# Mutating a minibinder against a lipoyl-binding domain

The surface this binder covered, on a bacterial lipoyl-binding domain-containing protein, combined a hydrophobic patch, a proline-bearing loop and a rim of glutamates. The 89-residue minibinder lay across it with two helices. All structures and binding effects described here came from computation rather than measurement.

Target sequence: MAMESVPVVVPQMGVVEEFVLLEWLVNDGSTVSEGQPLASIETEKTELEVESPANGQLQVLRHPSPESIQIGEPLANIISGSQ

Starting binder: SIIITIIEIIIEDLKRRKRREMRPLQRRHKALKRAIKRAKAAGGDGSSELVRELEEQLEETFQQMEEVWQFYMNPIVALKRILRRLRNQ

Predicted structure:
Amino acid sequence: MAMESVPVVVPQMGVVEEFVLLEWLVNDGSTVSEGQPLASIETEKTELEVESPANGQLQVLRHPSPESIQIGEPLANIISGSQ
Amino acid sequence: SIIITIIEIIIEDLKRRKRREMRPLQRRHKALKRAIKRAKAAGGDGSSELVRELEEQLEETFQQMEEVWQFYMNPIVALKRILRRLRNQ
């Protein structure tokens, strides 16, 4: 059985280099769909929602905290089994 | 509804105040991280004392950030929960 993992990342947005993870909108371990809002983040300019890149099960890697996170750092994985 | 609008306004005010208080702490935290990196790159026994002092300041700054975070995020999350409940009726 092939298990696939797709990282949830905040994509590059112009000159924004870092953000803060404000909250998870779904529970760790939840089944999620591609495009589903997973988390809210705050950049220097605005607050945004991060959407799931794929269908699967959410595996949280980071928790809400005032510490900044670099763009491109994974916040979670979306785990799917083939079939 | 008027109640939903009032709650939304309160949430936005809390977010604005949090951002205002957090920004200088985040800038200081980042500056301390850069200073620590530079001090470690310099090496030597003298830099160990400087690194310790900077790491103490970094921890103190992070504790201040945690206090601001909890002060604002606790009511924001609670109000968002109330808002979801009201919208589901």

Each candidate was built on the current lead, initially the starting binder, and compared with it. Mutations always refer to the binder.

## The strand face and the proline loop

With Lys18Tyr+Trp69Val, predicted binding went down sharply. Lys18 in helix 1 had formed a salt bridge with target Glu42, while Trp69 in helix 2 had spanned target Val20, Leu22, Pro64, Ser65 and Pro66. The candidate could not be placed reliably on the target. Valine was probably too small for that patch, though both mutations may have contributed.

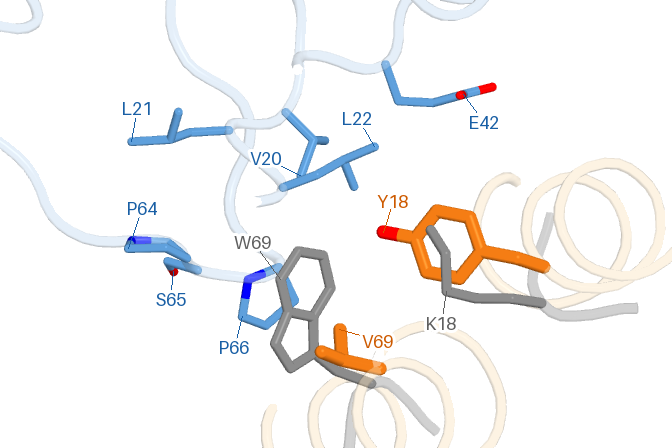
Trp69Val and Lys18Tyr near target Val20, Leu22, Glu42 and Pro66, with old side chains gray, new ones orange and target residues blue. Each close-up shows one of several predicted models, with close polar atoms joined by dashes; some don't hold up in repeat predictions, and the text doesn't count them.

Met22Phe+Phe62Leu+Met73Ala made an essentially unchanged partner in the prediction. Phe22 still rested on target Pro66, Leu62 kept target Glu67 but left Pro66, and Ala73 no longer reached target Leu22. New contacts from binder Val77 and Arg84 to target Glu23 may have compensated. The starting binder remained the lead.

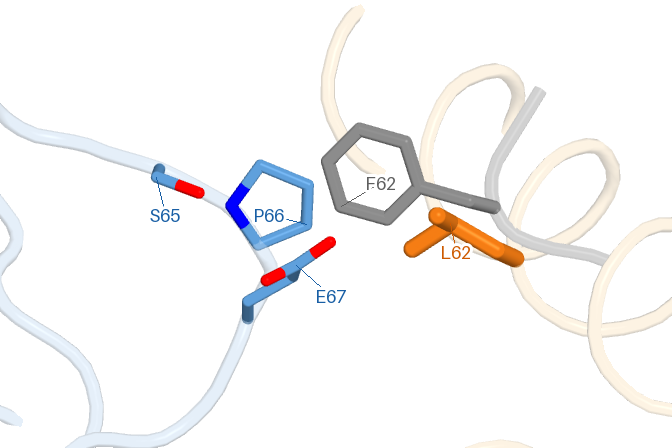
Phe62Leu beside target Ser65, Pro66 and Glu67.

The computed call for Lys30Arg+Phe62Tyr+Glu66Ala was a loss. Arg30 kept the salt bridge to target Glu18 and added one to Glu44. However, Tyr62 held target Pro66 without Glu67, and the short Ala66 only grazed Pro66. Thinner packing on this loop may have outweighed the added charge pairing.

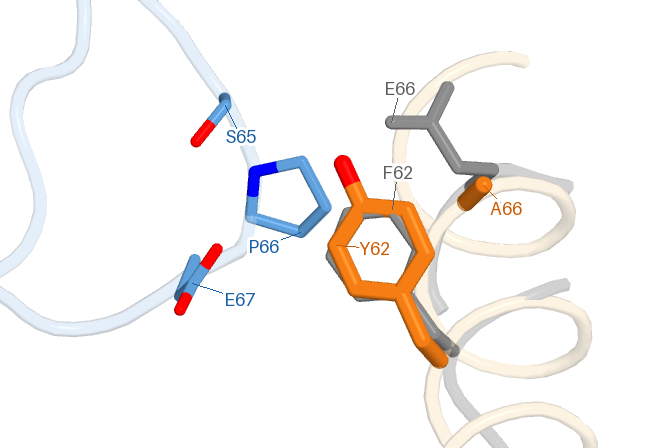
Phe62Tyr and Glu66Ala beside target Ser65, Pro66 and Glu67.

Modelled binding fell steeply with His29Lys+Phe62Lys+Trp69Phe+Lys80Asp, and no dependable bound arrangement emerged. His29 had only brushed the target, but the other mutations put a charge against target Pro66, shrank the ring on the hydrophobic patch, and placed an acid where Lys80 had paired with target Glu23 and Glu47. Repulsion was plausible, though no single cause was isolated.

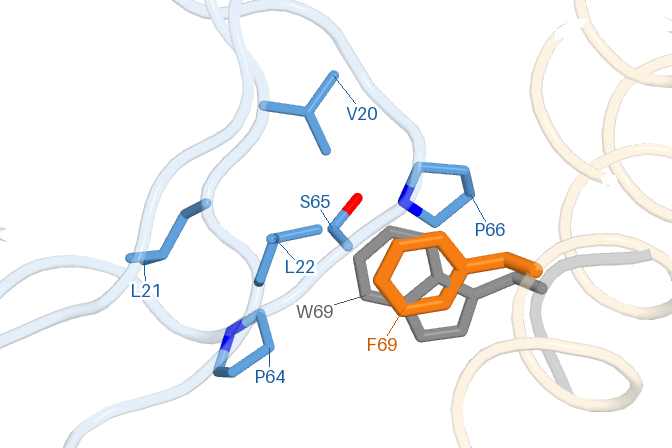
Trp69Phe over target Val20, Leu22 and Pro64 to Pro66.

## Around target Glu42 and Glu47

Engineering in Lys15Met+Arg27Asn gave the target a partner predicted to be tighter. Both helix 1 mutations gave up salt bridges, to target Glu47 and Glu44 respectively. Asn27 made no lasting contact, but Met15 settled against target Leu22 and Glu42, as suits a flexible nonpolar chain at the edge of a hydrophobic patch. Binder Gln26 also gained a hydrogen bond to the backbone of target Pro66. The pair was carried forward as the current lead.

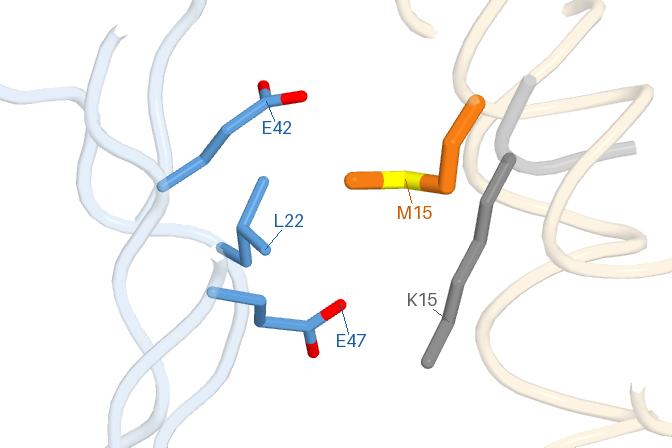
Lys15Met near target Leu22, Glu42 and Glu47.

For Glu66Leu+Lys80Arg+Arg87Leu, the predicted call was no real change. Leu66 lay on target Pro66 as glutamate had, Arg80 preserved the salt bridge to target Glu47, and position 87 stayed clear of the target. The lead was retained.

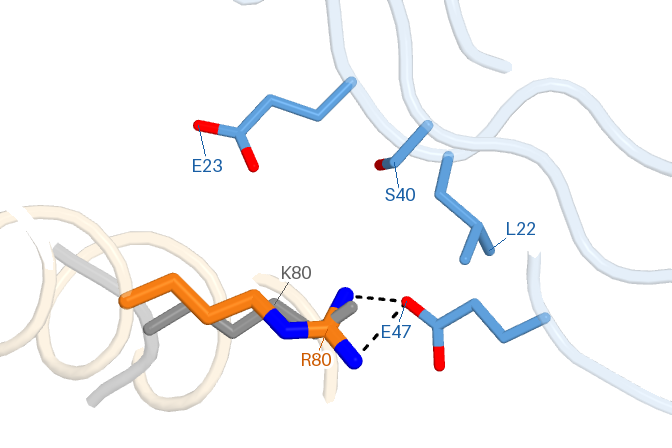
Lys80Arg near target Leu22, Glu23, Ser40 and Glu47.

With Met15Phe+Lys18Arg, computed binding went down. Phe15 touched the same target residues as methionine, Leu22 and Glu42, and Arg18 still paired with Glu42. Those contacts did not explain the decline, although bulkier side chains may have nudged helix 1, since binder Gln26 lost its hydrogen bond.

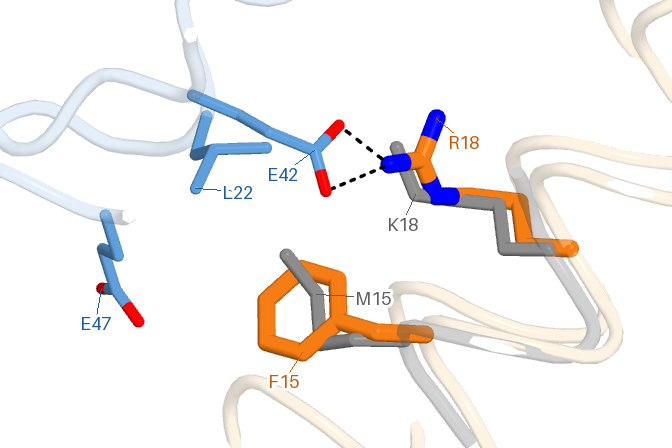
Met15Phe and Lys18Arg near target Leu22, Glu42 and Glu47.

Arg19Gln+Lys30Glu+Lys33Ile+Val77Thr produced a much looser partner in the model. Gln19 reduced a salt bridge with target Glu42 to a hydrogen bond, Glu30 and Ile33 abandoned bridges to target Glu18 and Glu67, and Thr77 scarcely reached target Glu23. Stripping so much positive charge from a face that met glutamates was the likely cost.

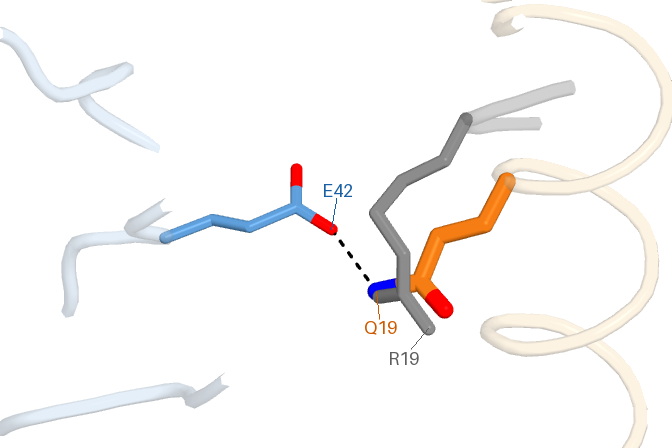
Arg19Gln beside target Glu42.

The predicted verdict on Arg19Tyr+Met22Tyr+Met73Leu+Lys80Trp was a large loss, with no trustworthy placement on the target. Aromatic rings replaced the charges that had paired with target Glu42 and Glu47, while the methionines on target Pro66 and Leu22 became less adaptable side chains. Lost charge pairing and crowding could both have contributed.

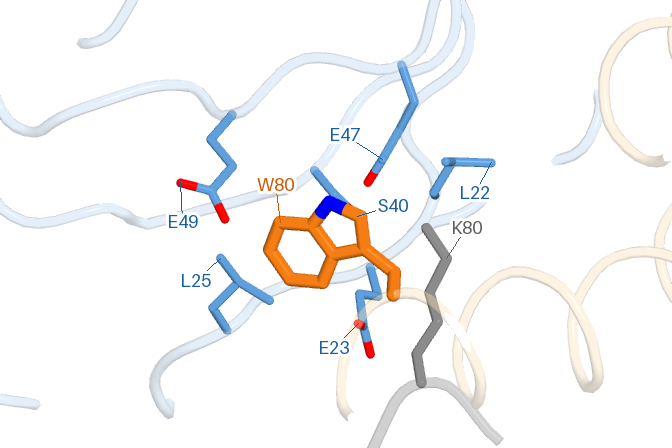
Lys80Trp near target Leu22, Glu23, Glu47 and Glu49.

## The hydrophobic patch and its borders

With Phe62Tyr+Glu66Val+Trp69Phe, predicted binding stayed about where it was, and the lead stood. Tyr62 and Val66 both kept contact with target Pro66. Phe69 no longer reached target Val20 but still covered Leu22 and Pro64 to Pro66, suggesting that a smaller nonpolar ring could do most of tryptophan's work.

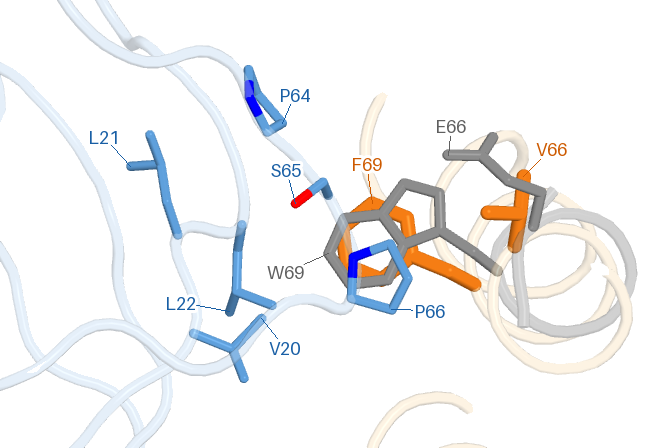
Trp69Phe and Glu66Val by target Val20, Leu22 and Pro64 to Pro66.

Given Met65Leu+Trp69Ser, the target was expected to find the binder a far looser partner, and the complex became uncertain. Met65 had leaned on target Pro66 beside Trp69. Leucine kept that position nonpolar, but small, polar serine presumably left the hydrophobic patch uncovered.

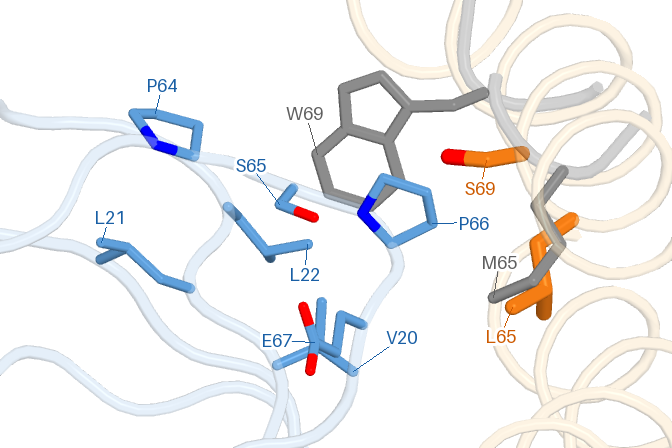
Trp69Ser and Met65Leu by target Val20, Leu22 and Pro64 to Glu67.

The modelled call for Arg38Glu+Glu66Val+Trp69Phe was no appreciable change. Position 38 in helix 1 made no lasting target contact with either charge. Val66 again sat on target Pro66, and Phe69 again covered the patch apart from target Val20. This supported phenylalanine as a workable substitute, but the lead kept its tryptophan.

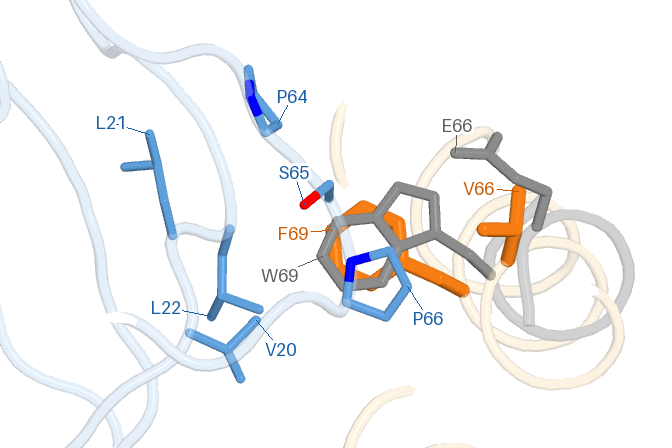
Trp69Phe and Glu66Val near target Val20, Leu22 and Pro64 to Pro66.

Computed binding dropped heavily with Lys30Val+Trp69Thr, leaving no credible bound structure. Valine could not replace the salt bridge from Lys30 to target Glu18, and threonine offered little surface to target Leu22 and the proline loop. Either deficit could have mattered.

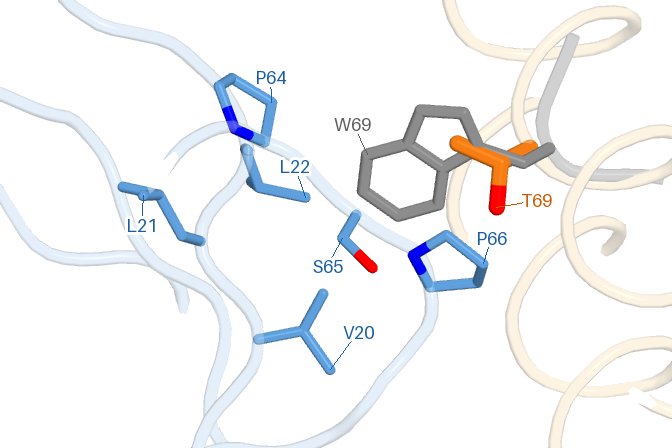
Trp69Thr, laid onto the earlier design's pose, near target Val20, Leu22 and Pro64 to Pro66.

Phe62Tyr+Trp69Tyr+Val77Pro yielded a partner predicted to be much looser, with no settled position on the target. Tyr62 had already appeared in a neutral candidate, which pointed toward the other mutations. Tyr69 brought a hydroxyl to the hydrophobic patch, and proline may have distorted helix 2 where Val77 had met target Glu23.

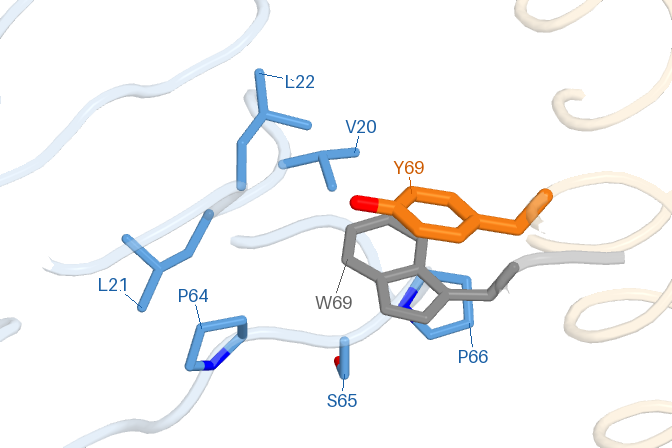
Trp69Tyr over target Val20, Leu22 and Pro64 to Pro66.

For Lys30Tyr+Lys33Arg+Lys80Glu+Arg84Ala, the computed call was a severe loss, and the binding mode was unresolved. The original residues had formed salt bridges with target Glu18, Glu67, Glu47 and Glu23, respectively. Only Arg33 remained positive, and Glu80 probably repelled its former partner.

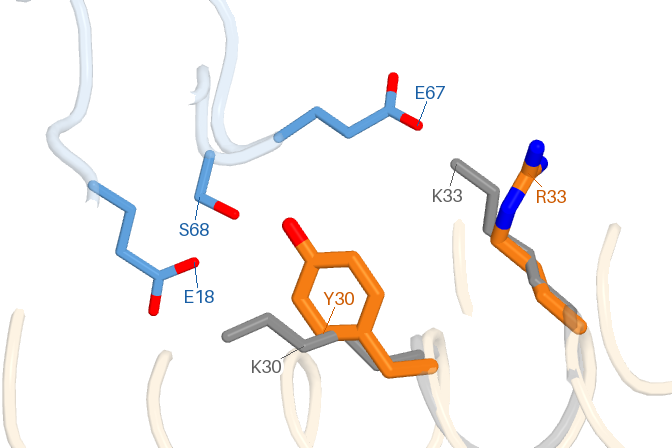
Lys30Tyr and Lys33Arg, laid onto the earlier design's pose, near target Glu18, Glu67 and Ser68.

With Trp69His+Val77Arg, predicted binding went far down. His69 retained only target Pro66 from the broad tryptophan footprint, suggesting that a small polar ring was insufficient. Arg77 merely skimmed target Leu22 and Glu23, and binder Arg84 lost its salt bridge to Glu23, so the added charge brought no new pairing.

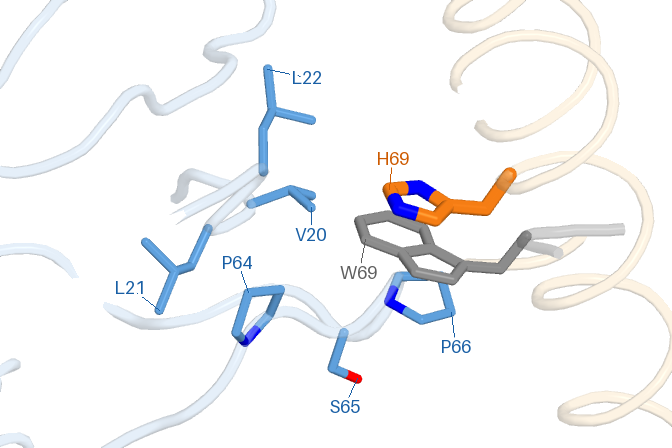
Trp69His over target Val20, Leu22 and Pro64 to Pro66.

Introducing His29Glu+Trp69Val made a far looser partner in the model, again without a reliable placement. His29 in helix 1 had rested on target Glu67, so glutamate set like charges together. Valine, as before, probably could not span the patch from target Val20 to Pro66.

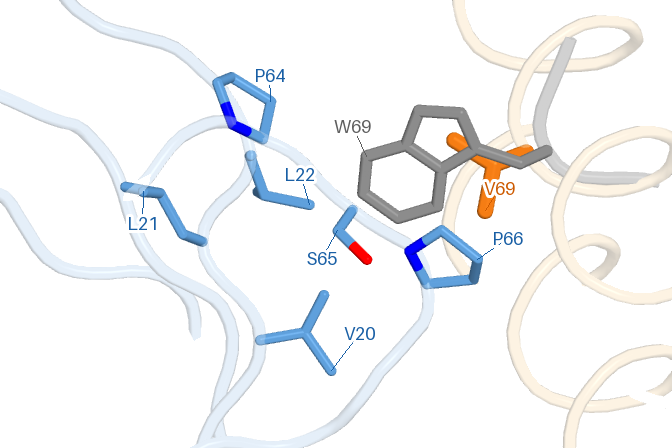
Trp69Val, laid onto the earlier design's pose, near target Val20, Leu22 and Pro64 to Pro66.

## The glutamate rim

The predicted call for Lys18Tyr+Glu66Leu+Lys80Arg was a gain, making this the current lead. Leu66 stayed on target Pro66 and Arg80 stayed paired with target Glu47. Tyr18 gave up the salt bridge to target Glu42 and hardly touched it, while binder Arg19 added a bridge to Glu47 and Met15 lost its packing. The mutations at 66 and 80 had been neutral alongside Arg87Leu, which hinted that Tyr18 helped indirectly without proving it. Its presence here also pointed to Trp69Val as the main problem in the first candidate.

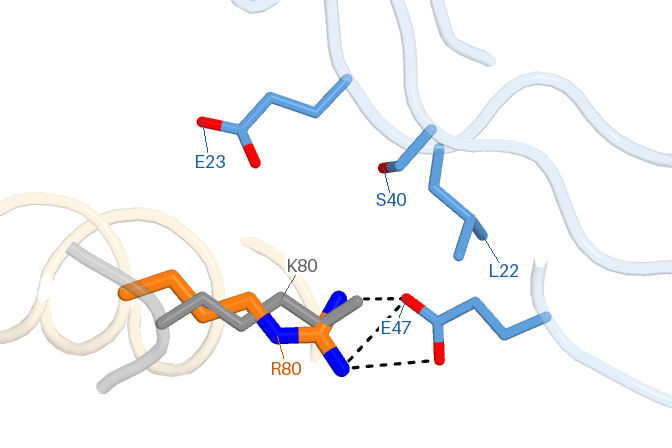
Lys80Arg beside target Leu22, Glu23, Ser40 and Glu47.

With Ile2Asn+Lys33Arg+Phe71Lys+Pro75Glu, predicted binding went up, and these mutations were kept. Lys33 by then only brushed target Ser68, whereas Arg33 formed a salt bridge with target Glu18, taking over from binder Lys30. Positions 2, 71 and 75 had no lasting target contact before or after. Removing a proline may have steadied helix 2, and replacing hydrophobic side chains with polar ones may have suited the solvent, but the contributions could not be separated.

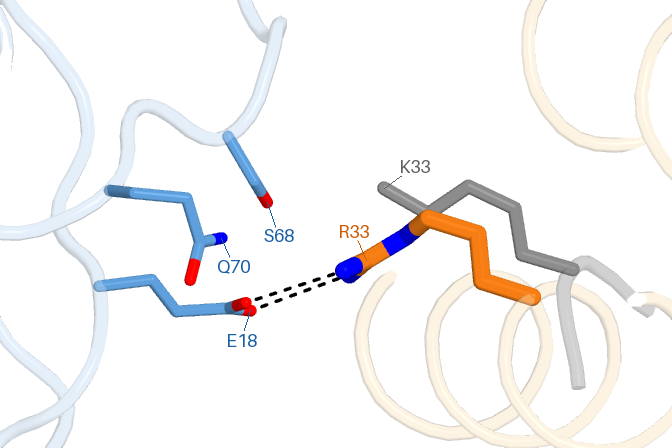
Lys33Arg near target Glu18, Ser68 and Gln70.

## The interface as a whole

That last candidate was the best overall, with a confidently modelled interface and far better predicted binding than the starting binder. It carried Ile2Asn+Lys15Met+Lys18Tyr+Arg27Asn+Lys33Arg+Glu66Leu+Phe71Lys+Pro75Glu+Lys80Arg.

Final binder: SNIITIIEIIIEDLMRRYRREMRPLQNRHKALRRAIKRAKAAGGDGSSELVRELEEQLEETFQQMLEVWQKYMNEIVALRRILRRLRNQ

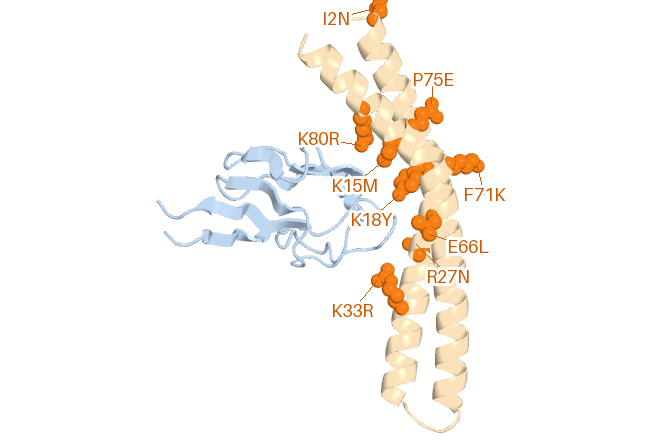
The whole final complex, with the target pale blue, the binder pale orange and side chains that differ from the start as orange spheres.

The predictions favored a large nonpolar ring at binder position 69, covering target Leu22 and the Pro64 to Pro66 loop. Tryptophan also reached target Val20, and phenylalanine was tolerated in some combinations. Nonpolar side chains completed the center: binder Phe62, Met65 and Leu66 on target Pro66, Met73 on Leu22, and Val77 against Glu23.

Around that center, they favored long, positive side chains: binder Arg19 for target Glu42 and Glu47, Arg33 for Glu18 with Lys30 packed alongside, Arg80 for Glu47, and Arg81 and Arg84 for Glu23. Not every salt bridge was needed, since those from binder positions 15, 18 and 27 were given up in candidates predicted to improve.

Judging from mutations made in combination, the predictions argued against small or polar residues at binder position 69, acids at 29, 30 or 80, proline at 77, and removing several of the positive charges that paired with the target's glutamates at once.